The binder covered a mixed surface on its target, a 2,4'-dihydroxyacetophenone dioxygenase family protein: a hydrophobic patch rich in phenylalanine, several loops carrying acidic side chains, and one face of a helix.

Target sequence: MTTKAGQVLDANYVADESIPWVPFFNTEVKFHKINMVTGEVVVTLKAKPGIQLPIHVHHGTVILYTISGQWGYLEHDWVAKANDVVYEPAASLHTFYTPADCEEDTLAFNIIQGALEFKDENGNTFLILNSAGALQMYKDHCEKLGIENPVDITKF

Starting minibinder, 67 residues in three helices: MEETEEERRRRRRRRRARTKEQKEEQLKKAEKFLEFLIGQAKNSGVDAEQLEKAAESFMRWLESLLQ

At the outset, binder F33, F58 and W61 gathered around target F25, while arginines in helices 1 and 3 paired with target D77 and D120. A script chose mutations and applied them to the best design so far, here called the template. All structures and effects on binding were computed, not measured.

## Design 1: positions 14 and 27

With R to E at position 14 and L to V at position 27, predicted recognition of the target improved. Neither position, in helices 1 and 2 respectively, touched the target steadily before or after. Binder R15, however, left target V79 and gained a hydrogen bond to Q70 and a salt bridge with D101. The benefit may have been indirect, and neither mutation can be credited alone. Both entered the template.

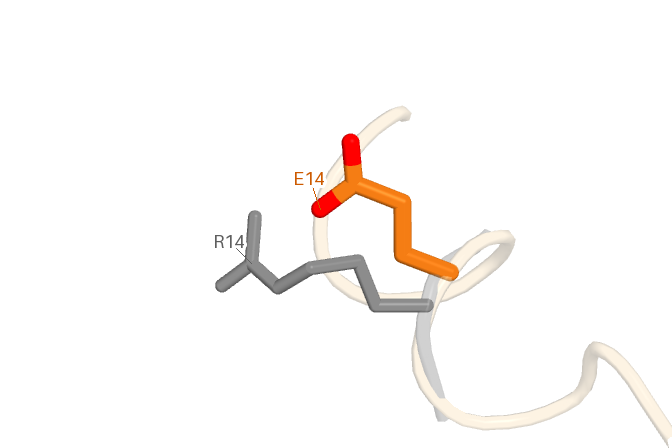
R to E at position 14, with the old side chain gray and the new one orange; target residues, blue in close-ups, are too distant to appear. Each close-up shows one of several predicted models, with close polar atoms joined by dashes; some don't hold up in repeat predictions, and the text doesn't count them.

## Design 2: positions 16 and 22

R to K at position 16 and Q to R at position 22 seemed to hurt predicted binding badly. In the template, R16 rested against target L74 and Y97, and Q22 in helix 2 hydrogen-bonded to the backbone of target A100. Lysine keeps the charge but lacks arginine's flat, hydrogen-bonding tip, while arginine is longer than glutamine. Either change could have spoiled the fit, but the variant could not be placed reliably on the target.

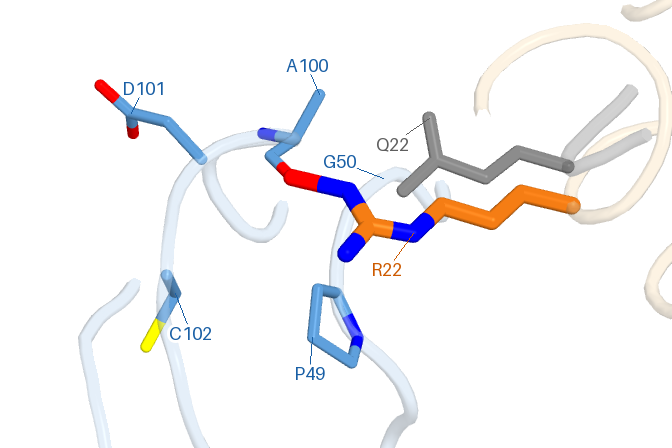
Q to R at position 22, near target P49, G50, A100 and D101.

## Design 3: positions 16 and 57

When R to P at position 16 and S to E at position 57 went into the binder, computed affinity fell steeply. No trustworthy complex emerged. Proline removes the arginine that lay against target L74 and Y97, and it tends to break helices. In helix 3, glutamate would put a negative charge beside target D120, the serine's hydrogen-bond partner. Both were plausible culprits.

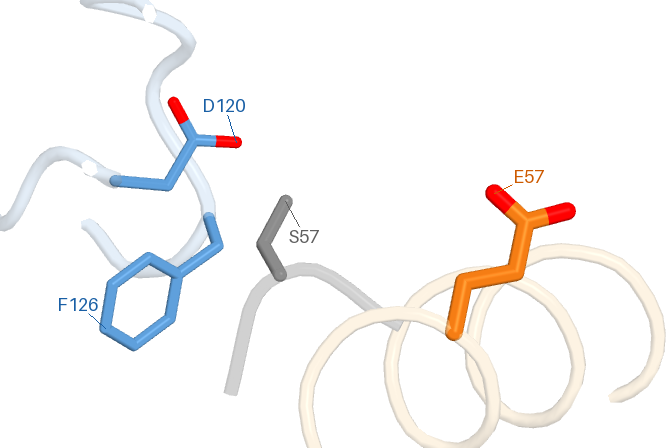
S to E at position 57, overlaid on the template's pose beside target D120 and F126.

## Design 4: positions 26 and 33

The predicted effect of Q to H at position 26 and F to Y at position 33 was strongly unfavorable. In helix 2, Q26 had hydrogen-bonded to target N26 and touched I51, while F33 had covered target P23, F24 and F25. Histidine may not reproduce glutamine's reach, and tyrosine's hydroxyl can be costly to bury. The variant's placement was too uncertain to check either idea.

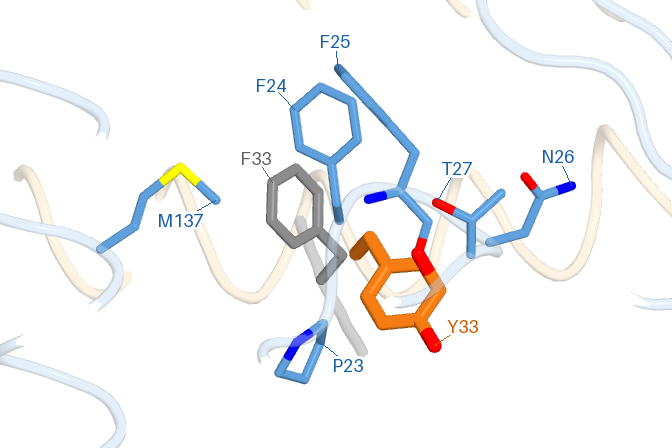
F to Y at position 33, among target P23, F24, F25 and M137.

## Design 5: positions 17 and 60

With A to G at position 17 and R to N at position 60 applied, expected binding was reduced. Position 17, in a loop, only grazed target A100 in either form. R60 in helix 3 had formed salt bridges with target D120 and E121, whereas the short, neutral asparagine hardly reached D120. Lost charge pairing is the likely explanation, though glycine may also have loosened the loop.

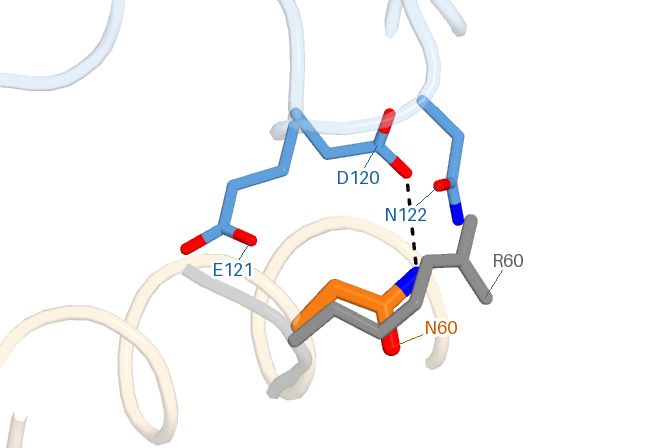
R to N at position 60, facing target D120, E121 and N122.

## Design 6: position 29

The variant with K to A at position 29 was predicted to recognize the target better than the template did. This helix 2 lysine had touched target N26 but also sat near the positive charge of target K48. Alanine kept the N26 contact and presumably relieved the repulsion. Elsewhere, binder R16 gained hydrogen bonds to the backbone of target L74 and H76, and binder F33 traded target P23 for L127. The mutation was kept.

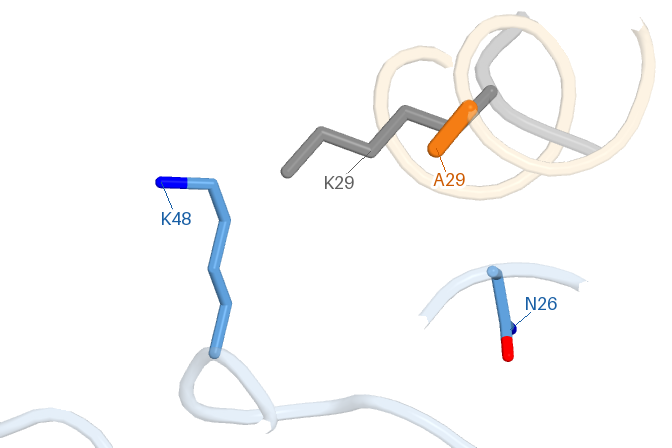
K to A at position 29, beside target N26 and K48.

## Design 7: positions 30 and 61

A to M at position 30 and W to Q at position 61 appeared very damaging to modelled binding. Binder A30 had sat against target N26, and W61 in helix 3 had spanned target F25, N26, L53 and P54. Glutamine offers little of tryptophan's broad nonpolar surface, and methionine may have crowded the space that alanine filled. With no dependable pose for the variant, both explanations remained guesses.

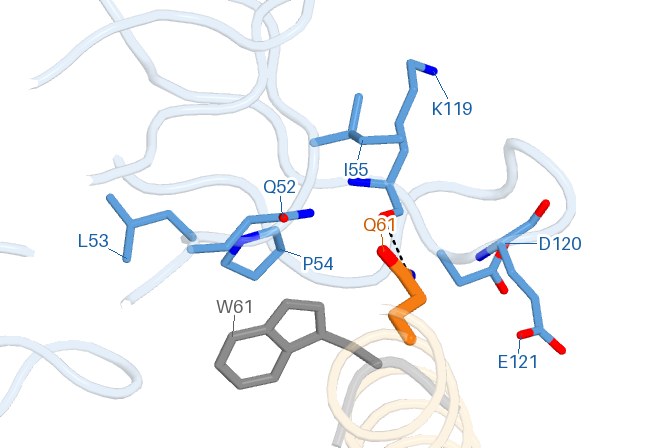
W to Q at position 61, near target Q52, L53, P54 and D120.

## Design 8: positions 36 and 58

Putting F to W at position 36 and F to M at position 58 into the binder raised its predicted affinity. F36 in helix 2 had touched only target M137. Tryptophan also reached Q136 and D140 along that target helix and hydrogen-bonded to D140, which a phenylalanine side chain cannot do. In helix 3, position 58 switched from target F25 to F126, and binder F33 regained target P23. The tryptophan's wider reach is an attractive explanation, but it was not tested alone. Both mutations joined the template.

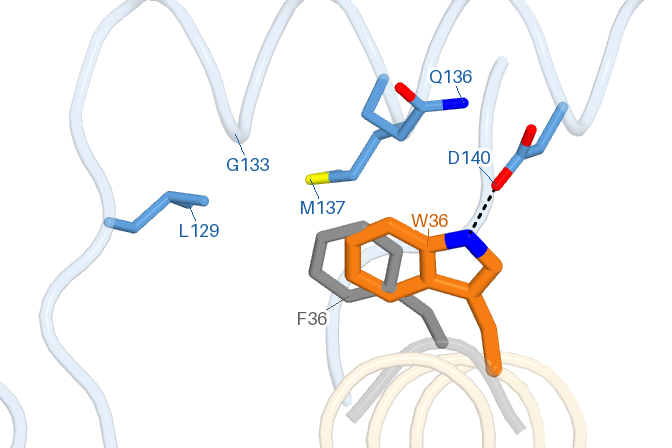
F to W at position 36, against target Q136, M137 and D140.

## Design 9: positions 7 and 54

E to N at position 7 and A to K at position 54 had an unfavorable computed effect. Binder N7 touched target E75, where the glutamate had made no lasting contact, and position 54 still only brushed target F126. Helix 1 seemed to shift: its R10 and R11 found target L74 and I55, but R12 lost its salt bridge with target D77, and R15 its hydrogen bond to target Q70. The new contacts apparently did not repay those losses.

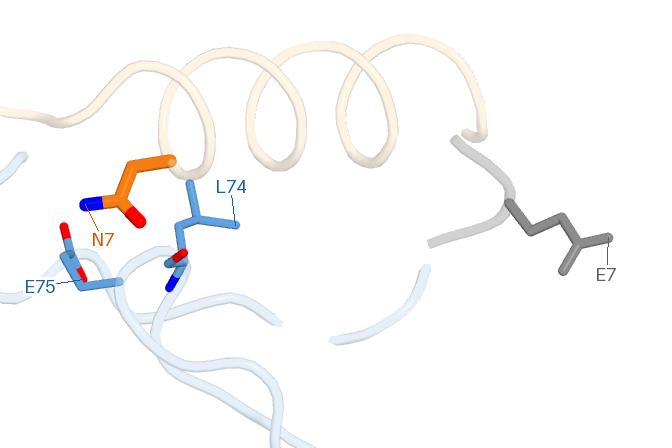
E to N at position 7, near target L74 and E75, with the template overlaid on the new pose.

## Design 10: positions 10 and 53

With R to K at position 10 and K to E at position 53 in place, predicted binding was greatly reduced. Neither position, in helices 1 and 3, had a stable partner on the target before or after. Binder Q22 stopped resting on target A100, too small a change to explain the drop. A less positive binder might suit the acidic loops poorly, although design 1 had shed as much charge and improved.

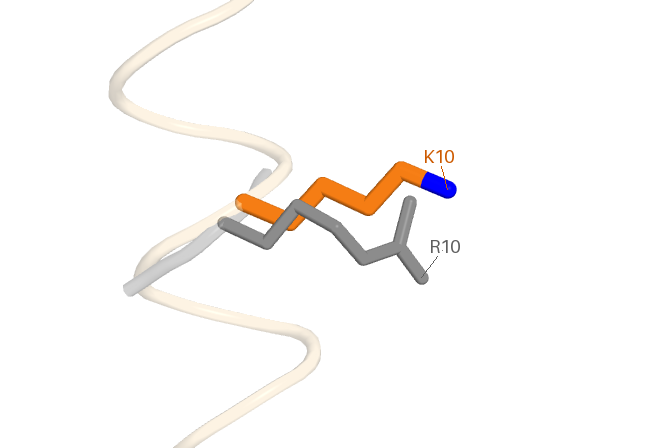
R to K at position 10, with no target residue near enough to show.

## Design 11: position 17

In the variant with A to K at position 17, modelled recognition was poorer than in the template. Like alanine, lysine only skimmed target A100. Binder R16 lost its hydrogen bonds to the backbone of target L74 and H76, and Q22 its close fit against target A100, although binder R60 and W61 gained contacts. Changing this loop may have disturbed the helices on either side.

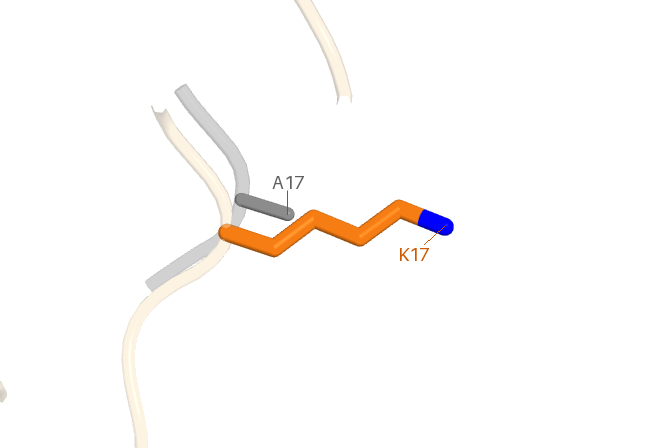
A to K at position 17, with no target residue within drawing distance.

## Design 12: position 1

M to Q at position 1 seemed, in the prediction, to hurt binding severely. Neither residue at this end of the chain engaged the target consistently. Binder R12 no longer packed against target D77, and R16 lost its hydrogen bonds to the target backbone. The contacts do not explain how the mutation caused so large an effect.

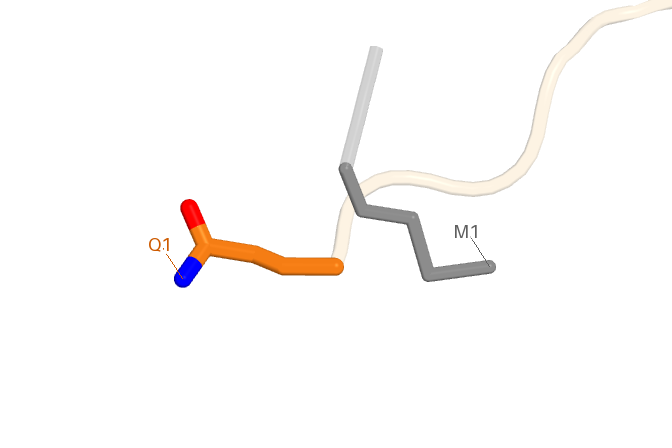
M to Q at position 1, with no target residue close by.

## Design 13: positions 7 and 10

When E to N at position 7 was combined with R to K at position 10, expected affinity dropped sharply. Both previously idle positions now met the target: N7 touched target E75, and K10 lay against target L74 and Y97 while hydrogen-bonding to the backbone of Y73 and H76. As in design 9, binder R12 lost target D77 and R15 lost target Q70. Helix 1 had apparently slid, bringing K10 to the site that R16 used in the template. New contacts need not mean a better fit.

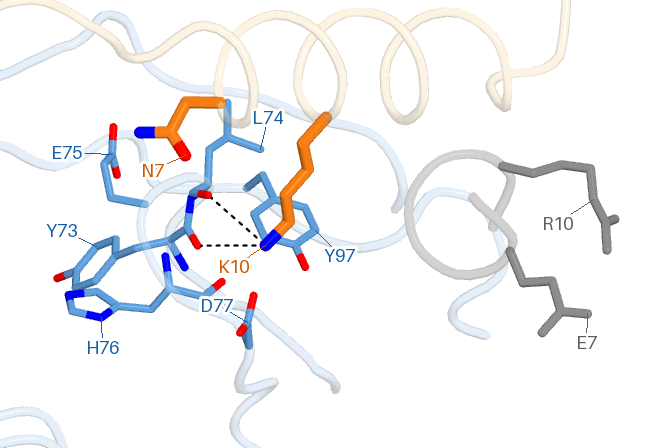
R to K at position 10 and E to N at position 7, near target L74, E75, H76 and Y97, with the template overlaid on the new pose.

## Design 14: positions 2 and 57

The modelled effect of E to G at position 2 and S to A at position 57 was unfavorable. Position 2 made no lasting contact either way. Binder A57 still touched target F126 but, lacking a hydroxyl, gave up the hydrogen bond to D120. Binder R12 also took over R16's hydrogen bonds to the target backbone. The missing hydroxyl is the simplest explanation, though design 12 warns against dismissing changes near the N terminus.

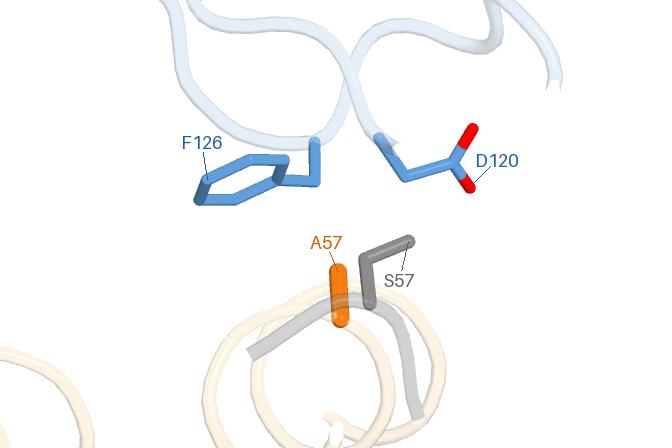
S to A at position 57, beside target D120 and F126.

## Design 15: positions 29 and 57

With A to K at position 29 and S to A at position 57 applied, binding was predicted to weaken. The restored lysine touched target N26, T27 and E28 and formed a salt bridge with E28. Position 57 again lost target D120, while binder R12 and R15 let go of target D77 and Q70. The result fitted designs 6 and 14, without showing how much each mutation cost.

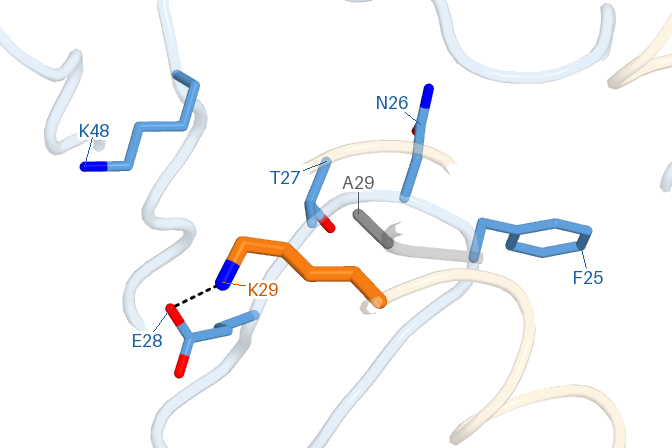
A to K at position 29, near target N26, T27, E28 and K48.

## Design 16: position 57

In the variant with S to W at position 57, computed recognition was far poorer. Tryptophan touched target P54, D120 and F126 and hydrogen-bonded to E121, but the serine's bond to D120 was gone. Far away, binder R16 lost its hydrogen bonds to the target backbone, and Q22 its packing against target A100. Making room for the large ring may have displaced the binder.

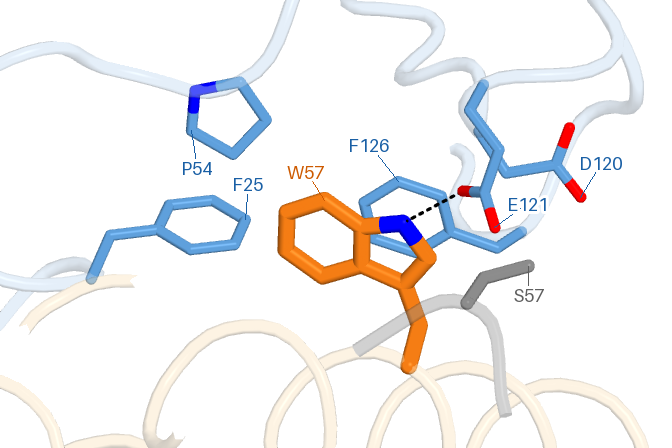
S to W at position 57, among target F25, P54, D120, E121 and F126.

## The best design

Design 8 finished on top, with predicted binding far better than at the start. It carried R to E at position 14, L to V at position 27, K to A at position 29, F to W at position 36 and F to M at position 58, and its interface was modelled with confidence.

Final sequence: MEETEEERRRRRRERRARTKEQKEEQVKAAEKFLEWLIGQAKNSGVDAEQLEKAAESMMRWLESLLQ

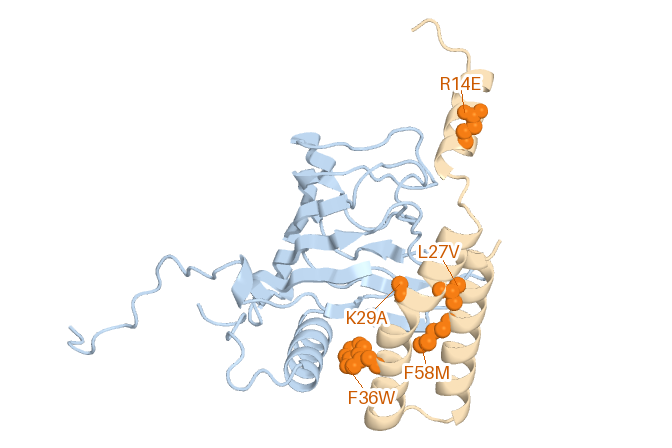
The final complex, with the target pale blue, the binder pale orange and the side chains that differ from the start as orange spheres.

## What this target wants

The predictions favored a hydrophobic center, with binder F33 and W61 around target F25. They preferred W36 and M58, tested only as a pair, against the target's Q136 to D140 stretch and F126. At position 29, near target K48, small neutral alanine did better than lysine.

Around that center, they favored arginines at binder positions 12, 15 and 60, facing target D77, D101 and D120, and another at 16 to hydrogen-bond to the backbone of target L74 and H76. Neutral polar side chains completed the interface, with binder Q22, Q26 and S57 bonding to target A100, N26 and D120. Most of these preferences rested on contacts or paired mutations.

The predictions disfavored bulk at position 57, lysine at 17 and, for unclear reasons, glutamine at 1. They also went against designs that gained new contacts while breaking those of binder R12, R15 or R16, so a mutation is best judged across the whole interface.